Nanobody swaps against ketohydroxyglutarate aldolase

The target is ketohydroxyglutarate aldolase from Actinomycetes, possibly a single domain of it: MNNPSPGAEPVGVILSVDPDRFSDVVEALRRTGLTVTGEQPVLGTLAGTIAEDRIPELSRVDGVESVDRERTYRLPPPDSPVE

The binder starts as this nanobody: QVQLQESGGGLVQAGGSLRLSCAASGSINSNNPVGWYRQAPGKEREFVAGIIRYGILRYADSVKGRFTISRDNAKNTVYLQMNSLKPEDTAVYYCAVVSVVPVEYDENNLKLIIYWGQGTQVTVSS

This is the structural model for those sequences.
Amino acid sequence: MNNPSPGAEPVGVILSVDPDRFSDVVEALRRTGLTVTGEQPVLGTLAGTIAEDRIPELSRVDGVESVDRERTYRLPPPDSPVE
Amino acid sequence: QVQLQESGGGLVQAGGSLRLSCAASGSINSNNPVGWYRQAPGKEREFVAGIIRYGILRYADSVKGRFTISRDNAKNTVYLQMNSLKPEDTAVYYCAVVSVVPVEYDENNLKLIIYWGQGTQVTVSS
Repeated sequence: MNNPSPGAEPVGVILSVDPDRFSDVVEALRRTGLTVTGEQPVLGTLAGTIAEDRIPELSRVDGVESVDRERTYRLPPPDSPVE
Repeated sequence: QVQLQESGGGLVQAGGSLRLSCAASGSINSNNPVGWYRQAPGKEREFVAGIIRYGILRYADSVKGRFTISRDNAKNTVYLQMNSLKPEDTAVYYCAVVSVVPVEYDENNLKLIIYWGQGTQVTVSS
């Protein structure tokens, strides 16, 4: 019974979504469990928090172009995003 | 504060090419989303092309295959190469940058700030 420390604390994510469908996609993301902390419809960008184990569900929402996890506030290395 | 300065617009014949530049000053890095929007007279400003986090490229369907967005990190500059221009591409083109900053005392809570350039006119004649 010890080690039930799931990542219960939400983690920060940055999302890119289709700007033509921004409001609808953001609504769908909220229903998936995203807490929106910032919206920038320009360039289809938003910031939010979600339980770590729910991050893959965000990628499946129609209109989501990318989901980037912000584990720590540090600039990533300049290596290419070969994904 | 981030300041953006567009250049490279002008008058060009249909089928021609132009290269737009957007020089950024201030605090941006290679992970800040950057892009181009355009606004034709009587129309809403619309997305053209963007480089989002980690270098992912996005294009509006109307420009795919004709326009190429790129950036030069050493010069802190974003480019839009526009080929096979059509009269429908006539608009004022605006550079945009989204800056991502953490909210004080909450590293998981991020603030998004948008910066716009002043715009550069592109006119494509038939």

The site spans target strands and loops, with hydrophobic Ile14, Val42 and Leu43 and acidic Glu65, Asp68 and Glu70. Numbering runs sequentially along each chain, without an antibody scheme. Nothing here is measured; structures and binding effects alike are computational predictions. Each design modifies the parent sequence, meaning the best so far, and its swaps carry forward only where stated.

1. Q: Binder Gly35 grazes target Leu43, binder Asn109 meets target Thr37, and binder Leu112 covers target Gly38–Gln40 and Thr45–Ala47. Would G35D+N109Y+L112N outcompete the parent sequence? A: No, it is predicted to lose heavily. No reliable pose emerges, but replacing the broadly packed leucine with a polar residue plausibly contributes.

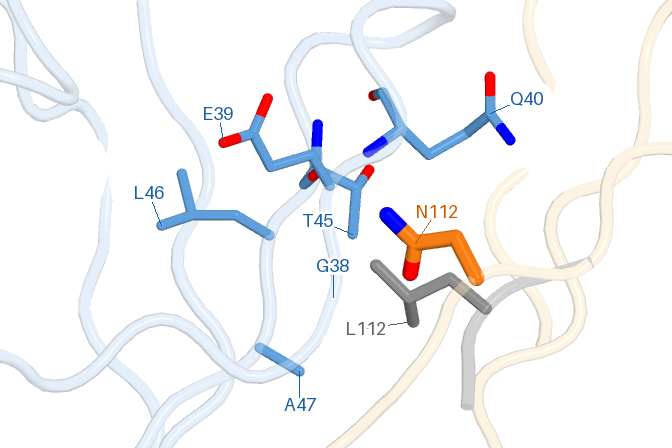
L112N, overlaid on the parent pose, appears with the old side chain gray, the new orange, and target Gly38–Gln40 and Thr45–Ala47 blue. The close-ups each come from a single predicted structure, whose polar contacts are dashed; a bond that most other predictions lack is treated as absent in the text.

2. Q: Binder Gly35 and Leu112 sit as before, while binder Ile113 brushes target Gln40. How does G35R+L112S+I113T affect binding? A: Unfavourably: predicted binding suffers. The pose is uncertain; crowding by arginine or lost leucine packing could be responsible.

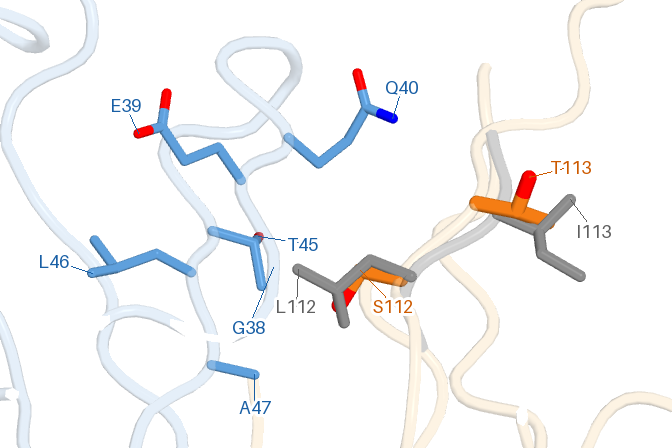
L112S+I113T is overlaid on the parent pose beside target Gly38–Gln40 and Thr45–Ala47.

3. Q: In CDR2, Ile52 rests on target Ser16; CDR3's Glu104 has no steady partner. What happens with I52L+E104P? A: Predicted binding improves, making this the parent sequence. Leucine keeps target Ser16 and adds Pro19 and Leu43, suggesting its branching fits this hydrophobic patch better. Proline makes no steady contact but could help by stiffening the loop.

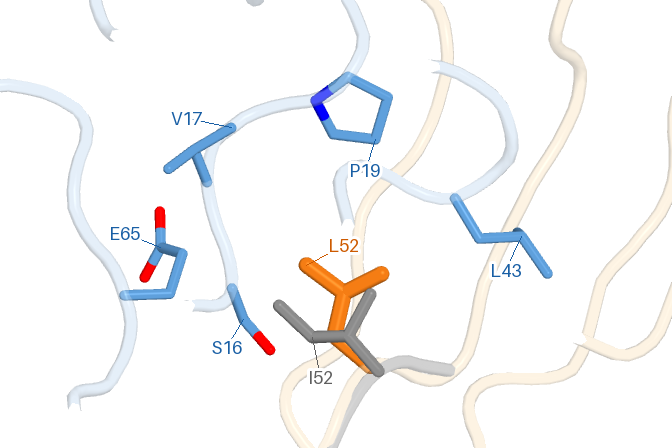
I52L appears near target Ser16, Pro19 and Leu43, with the old binder overlaid on the new pose.

4. Q: Binder Gly50 skims target Leu43, and binder Asn108 has a backbone hydrogen bond with target Tyr73. Does G50F+N108R outperform the parent sequence? A: No, it is predicted to underperform badly. Arginine pairs with target Glu9 and phenylalanine meets target Leu43, but binder Pro33 and Leu52 lose that leucine, suggesting the ring crowds them out.

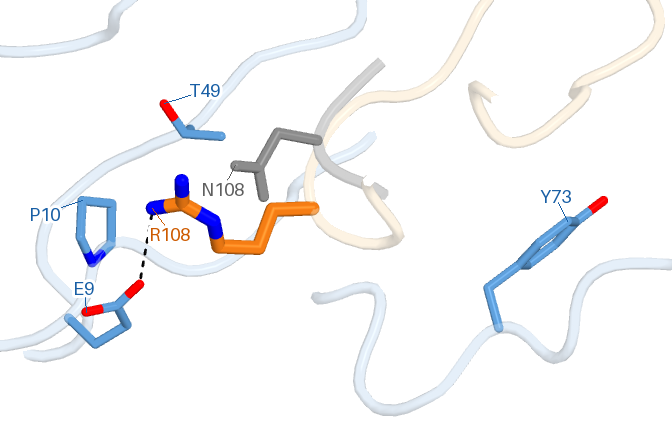
N108R is shown with target Glu9, Pro10, Thr49 and Tyr73.

5. Q: Binder Gly50 and Ala96 lightly touch target Leu43, the alanine also target Val42; binder Tyr105 lacks steady contacts. Would binding suffer with G50Y+A96R+Y105F? A: Yes, severely, in the prediction. With no dependable pose, one can only infer that large side chains overfill the space around this target loop.

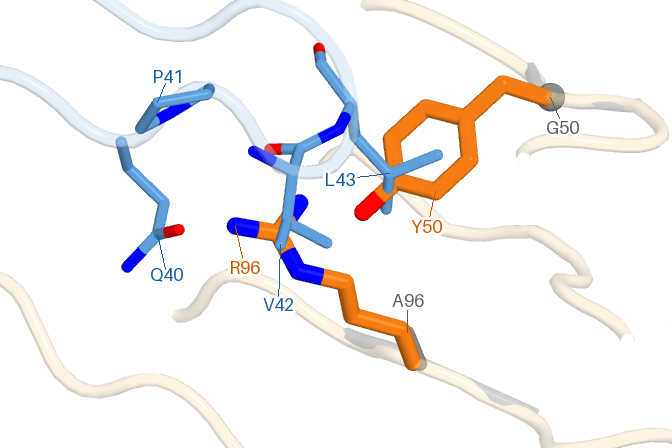
G50Y+A96R is overlaid on the parent pose beside target Gln40–Leu43.

6. Q: CDR3's Val98 contacts target Gln40, Leu43 and Thr45, while binder Leu112 covers the strands and Tyr105 remains unengaged. Is V98N+Y105M+L112Q an upgrade or a downgrade? A: A large predicted downgrade. Asparagine hydrogen-bonds to target Thr45, but glutamine retains only target Gly38 and Thr45, and binder Tyr37 loses target Leu43. The new bond apparently cannot repay the lost packing.

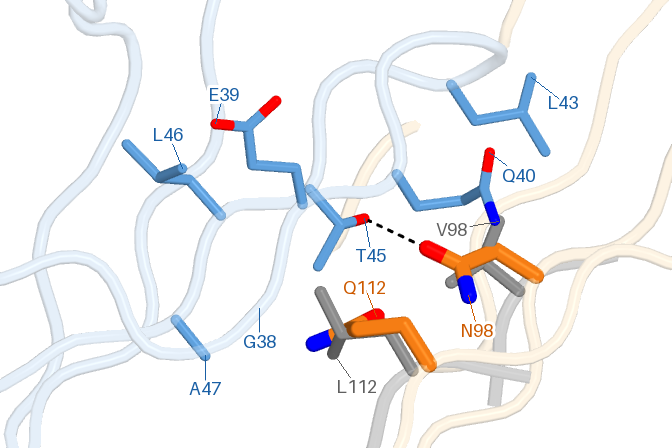
V98N+L112Q is shown with target Gly38, Gln40, Leu43 and Thr45.

7. Q: CDR3's Ile114 lies against target Gln40 and Val42. Would I114S outcompete the parent sequence? A: Yes, it is predicted to, and the swap is kept. Serine still touches target Val42, and binder Leu112 gains a backbone hydrogen bond to target Gln40. The smaller side chain may let the loop settle closer.

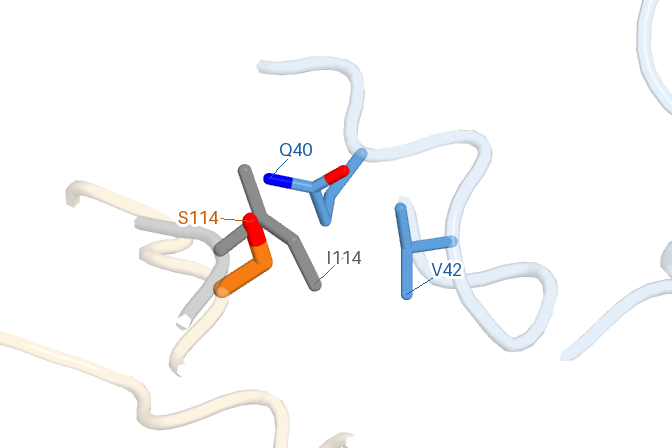
I114S is shown with target Gln40 and Val42.

8. Q: Binder Pro33 meets target Leu43, binder Leu110 meets target Ile14 and Glu70, and binder Leu112 spans the strands around target Gln40. What is the effect of P33S+L110V+L112T? A: Unfavourable: computed binding suffers. Serine and valine preserve their positions' contacts, but threonine keeps only target Gln40, making its shorter reach the likeliest cause.

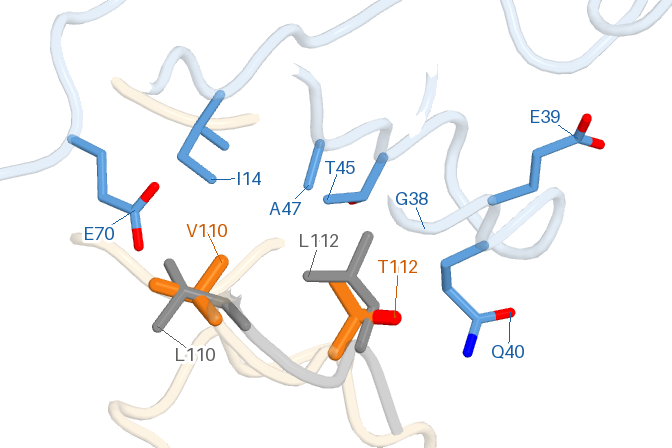
L110V+L112T is shown with target Ile14, Gln40, Thr45 and Glu70.

9. Q: CDR3's Glu107 grazes target Thr72 and Tyr73. What happens with E107P? A: Predicted binding stays level. Proline finds no lasting partner, and the glutamate probably contributes little in this parent.

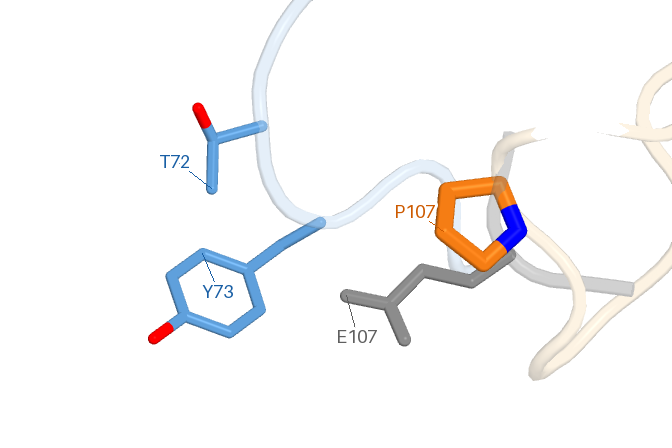
E107P is shown with target Thr72 and Tyr73.

10. Q: CDR3's Ile113 only brushes target Gln40. Does I113E outperform the parent sequence? A: No, they are predicted to perform alike. Glutamate touches the same residue just as lightly, so its charge probably stays in water.

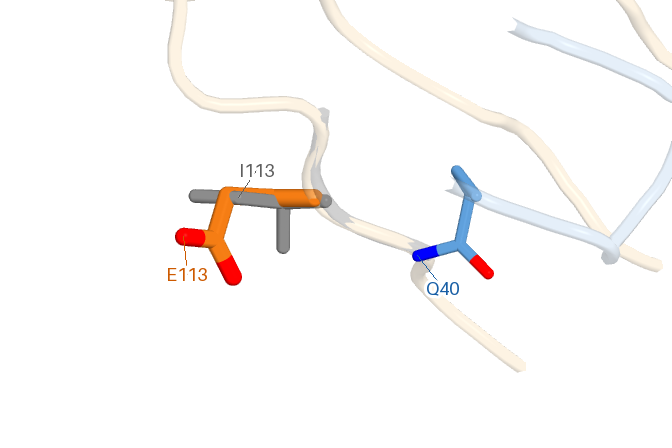
I113E is shown with target Gln40.

11. Q: Binder Gly35 skims target Leu43; CDR2's Arg53 lies on target Ile14 and salt-bridges to Asp68. Would binding suffer with G35Y+R53Q? A: Yes, predicted binding falls sharply. Tyrosine contacts target Leu43, glutamine merely grazes target Asp68, Thr72 and Tyr73, and the binder shifts. Added bulk and lost charge may both matter.

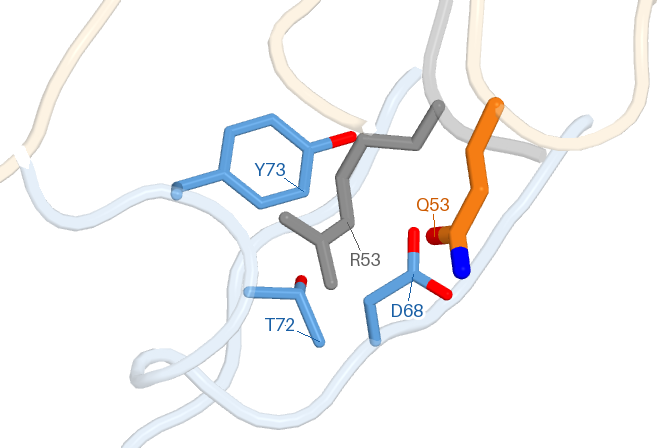
R53Q appears near target Asp68, Thr72 and Tyr73, with the old binder overlaid on the new pose.

12. Q: CDR1's Val34 and Gly35 scarcely reach target Leu43, while binder Tyr105 now hydrogen-bonds to target Glu83. Is V34W+G35R+Y105E an upgrade or a downgrade? A: A steep predicted downgrade. No trustworthy pose explains it, though crowding near target Leu43 is again plausible.

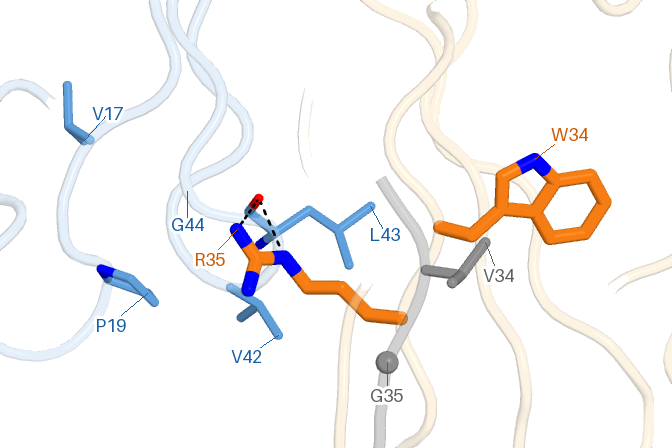
V34W+G35R is shown with target Pro19, Val42 and Leu43.

13. Q: Binder Arg58 salt-bridges to target Glu65, and binder Leu110 rests on target Ile14 and Glu70. Would R58L+L110Q outcompete the parent sequence? A: Plausibly not; the predictions look evenly matched. The new leucine meets target Asp18 and Pro19, and glutamine meets target Ala47 and Glu70, perhaps offsetting the lost contacts.

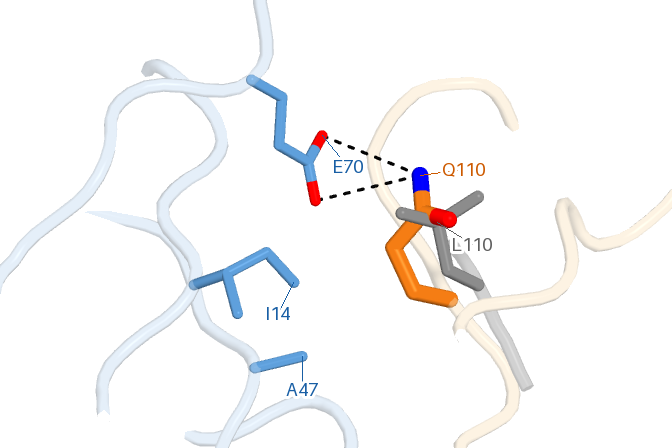
L110Q appears near target Ile14, Ala47 and Glu70, with the old binder overlaid on the new pose.

14. Q: Binder Pro104 lacks steady contacts, Tyr105 bonds to target Glu83, and binder Leu112 covers the strands. How does P104N+Y105M+L112N affect binding? A: Very unfavourably, by prediction. Binder Asn112 hydrogen-bonds to target Gly38's backbone but packs against only target Gln40 and Thr45. The other new residues find no steady partners, and the pose moves. Reduced hydrophobic coverage is again a likely contributor.

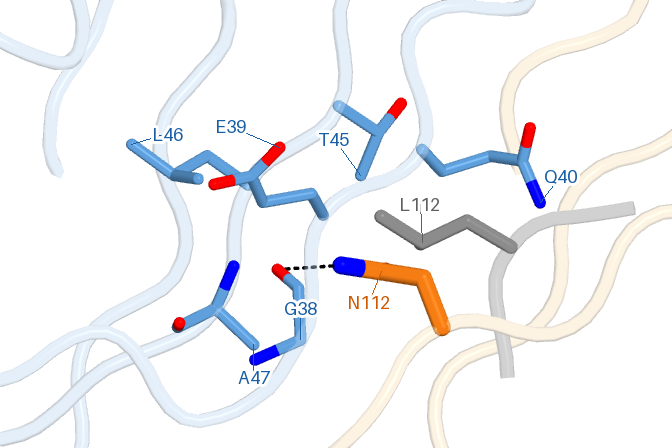
L112N is shown with target Gly38–Gln40 and Thr45–Ala47.

15. Q: In CDR3, Pro104 is unengaged, Leu110 contacts target Ile14 and Glu70, and binder Ile113 grazes target Gln40. What happens with P104L+L110Y+I113L? A: Predicted binding improves, and all three swaps are kept. Binder Leu104 reaches target Leu75, while binder Leu113 stays peripheral. Tyrosine lies on target Ile14 and Ala47 and hydrogen-bonds to target Glu70's backbone. A ring with a hydroxyl plausibly suits this mixed surface, though no swap is isolated.

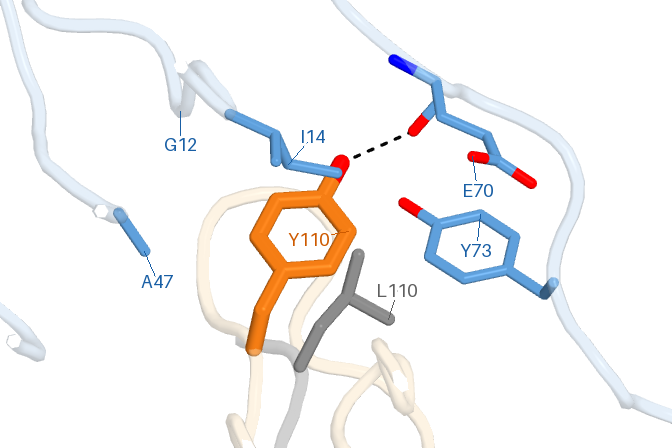
L110Y is shown with target Gly12, Ile14, Ala47 and Glu70.

16. Q: Binder Asn29 and Lys111 lack steady partners; CDR2's Tyr54 leans on target Asp68. Does N29Y+Y54H+K111I outperform the parent sequence? A: Yes, it is predicted to, and it becomes the parent. Histidine hydrogen-bonds to target Asp68, binder Tyr29 and Asn31 bond to target Glu70, and isoleucine stays unengaged. Supplying donors to these acidic groups may explain the gain.

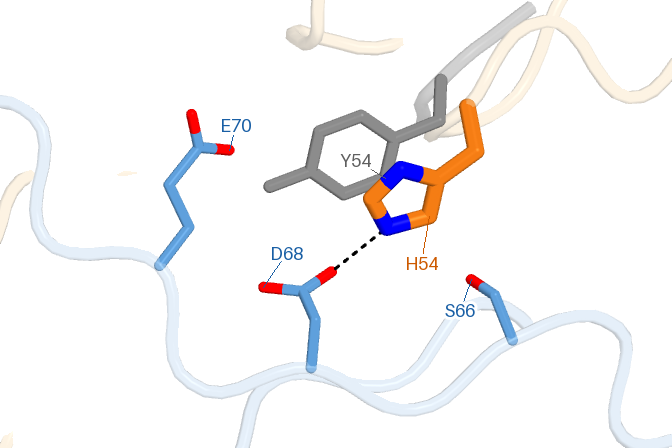
Y54H is shown with target Ser66, Asp68 and Glu70.

17. Q: Binder Val98 nestles among target Gln40, Val42, Leu43 and Thr45; binder Glu107 now has a backbone hydrogen bond with target Arg71. Would binding suffer with V98L+E107V? A: Yes, modelled binding suffers. Leucine loses target Val42 and Leu43, suggesting a poorer fit. The new valine touches target Thr72–Arg74 without that bond, and binder Tyr29 and Asn31 release target Glu70.

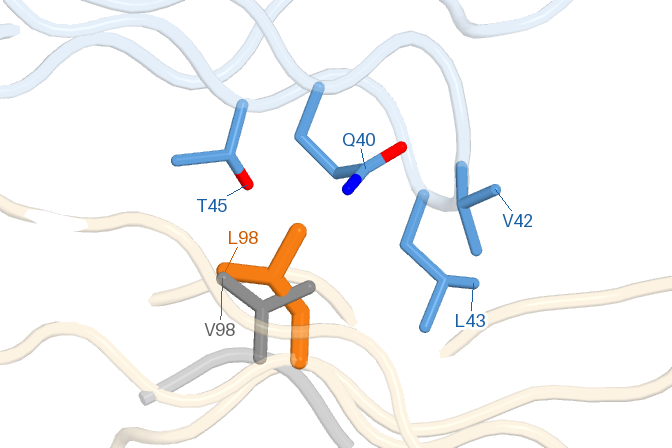
V98L is shown with target Gln40, Val42, Leu43 and Thr45.

18. Q: Binder Tyr29 bonds to target Glu70, binder Arg53 salt-bridges to target Asp68 and Glu70, and binder Asn108 bonds to the target backbone at Pro10 and Gly12. Is Y29E+R53S+N108F an upgrade or a downgrade? A: A large predicted downgrade. The pose shifts, with glutamate pairing with target Arg74, serine bonding to target Asp68, and phenylalanine making only glancing contact. Dismantling the polar network probably outweighs these replacements.

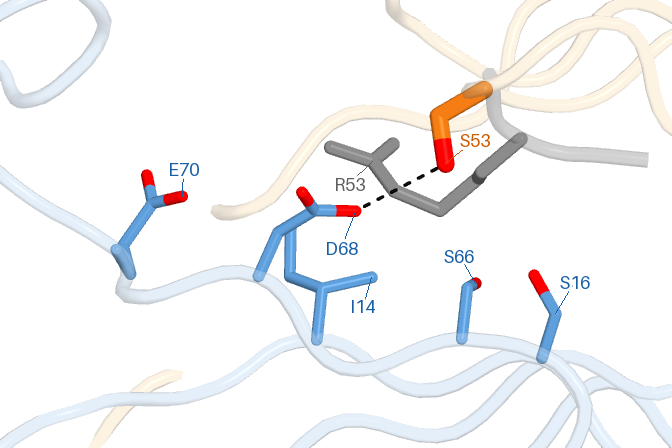
R53S is shown with target Ile14, Asp68 and Glu70.

The best overall is design 16, carrying N29Y+I52L+Y54H+E104L+L110Y+K111I+I113L+I114S. It has a confidently modelled interface and is predicted to bind far better than the start: QVQLQESGGGLVQAGGSLRLSCAASGSIYSNNPVGWYRQAPGKEREFVAGILRHGILRYADSVKGRFTISRDNAKNTVYLQMNSLKPEDTAVYYCAVVSVVPVLYDENNYILLSYWGQGTQVTVSS

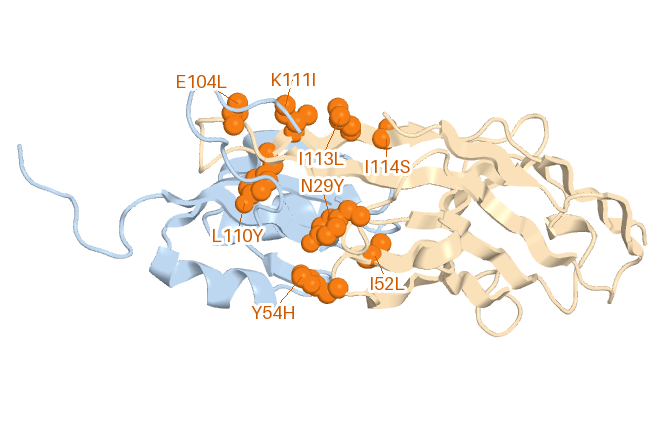
The final complex shows the target in pale blue, the binder in pale orange, and side chains changed from the start as orange spheres.

Around target Val42 and Leu43, the predictions favour snug hydrophobic packing from binder Pro33, Tyr37, Phe47, Leu52, Val98 and Trp116, with a small serine at 114. They favour keeping binder Gly35, Gly50 and Leu112: every design that enlarges those glycines or makes that leucine polar loses, although always alongside other swaps.

Facing target Asp68 and Glu70, they favour a positive charge at binder position 53 and hydrogen-bond donors at 29, 31 and 54. In CDR3, Asn108 and Tyr110 bond to the target backbone, the tyrosine also covering target Ile14, while binder position 113 tolerates variety. The trades to avoid are those that gain an isolated polar contact at the cost of broad packing or of the network on the target's acidic patch.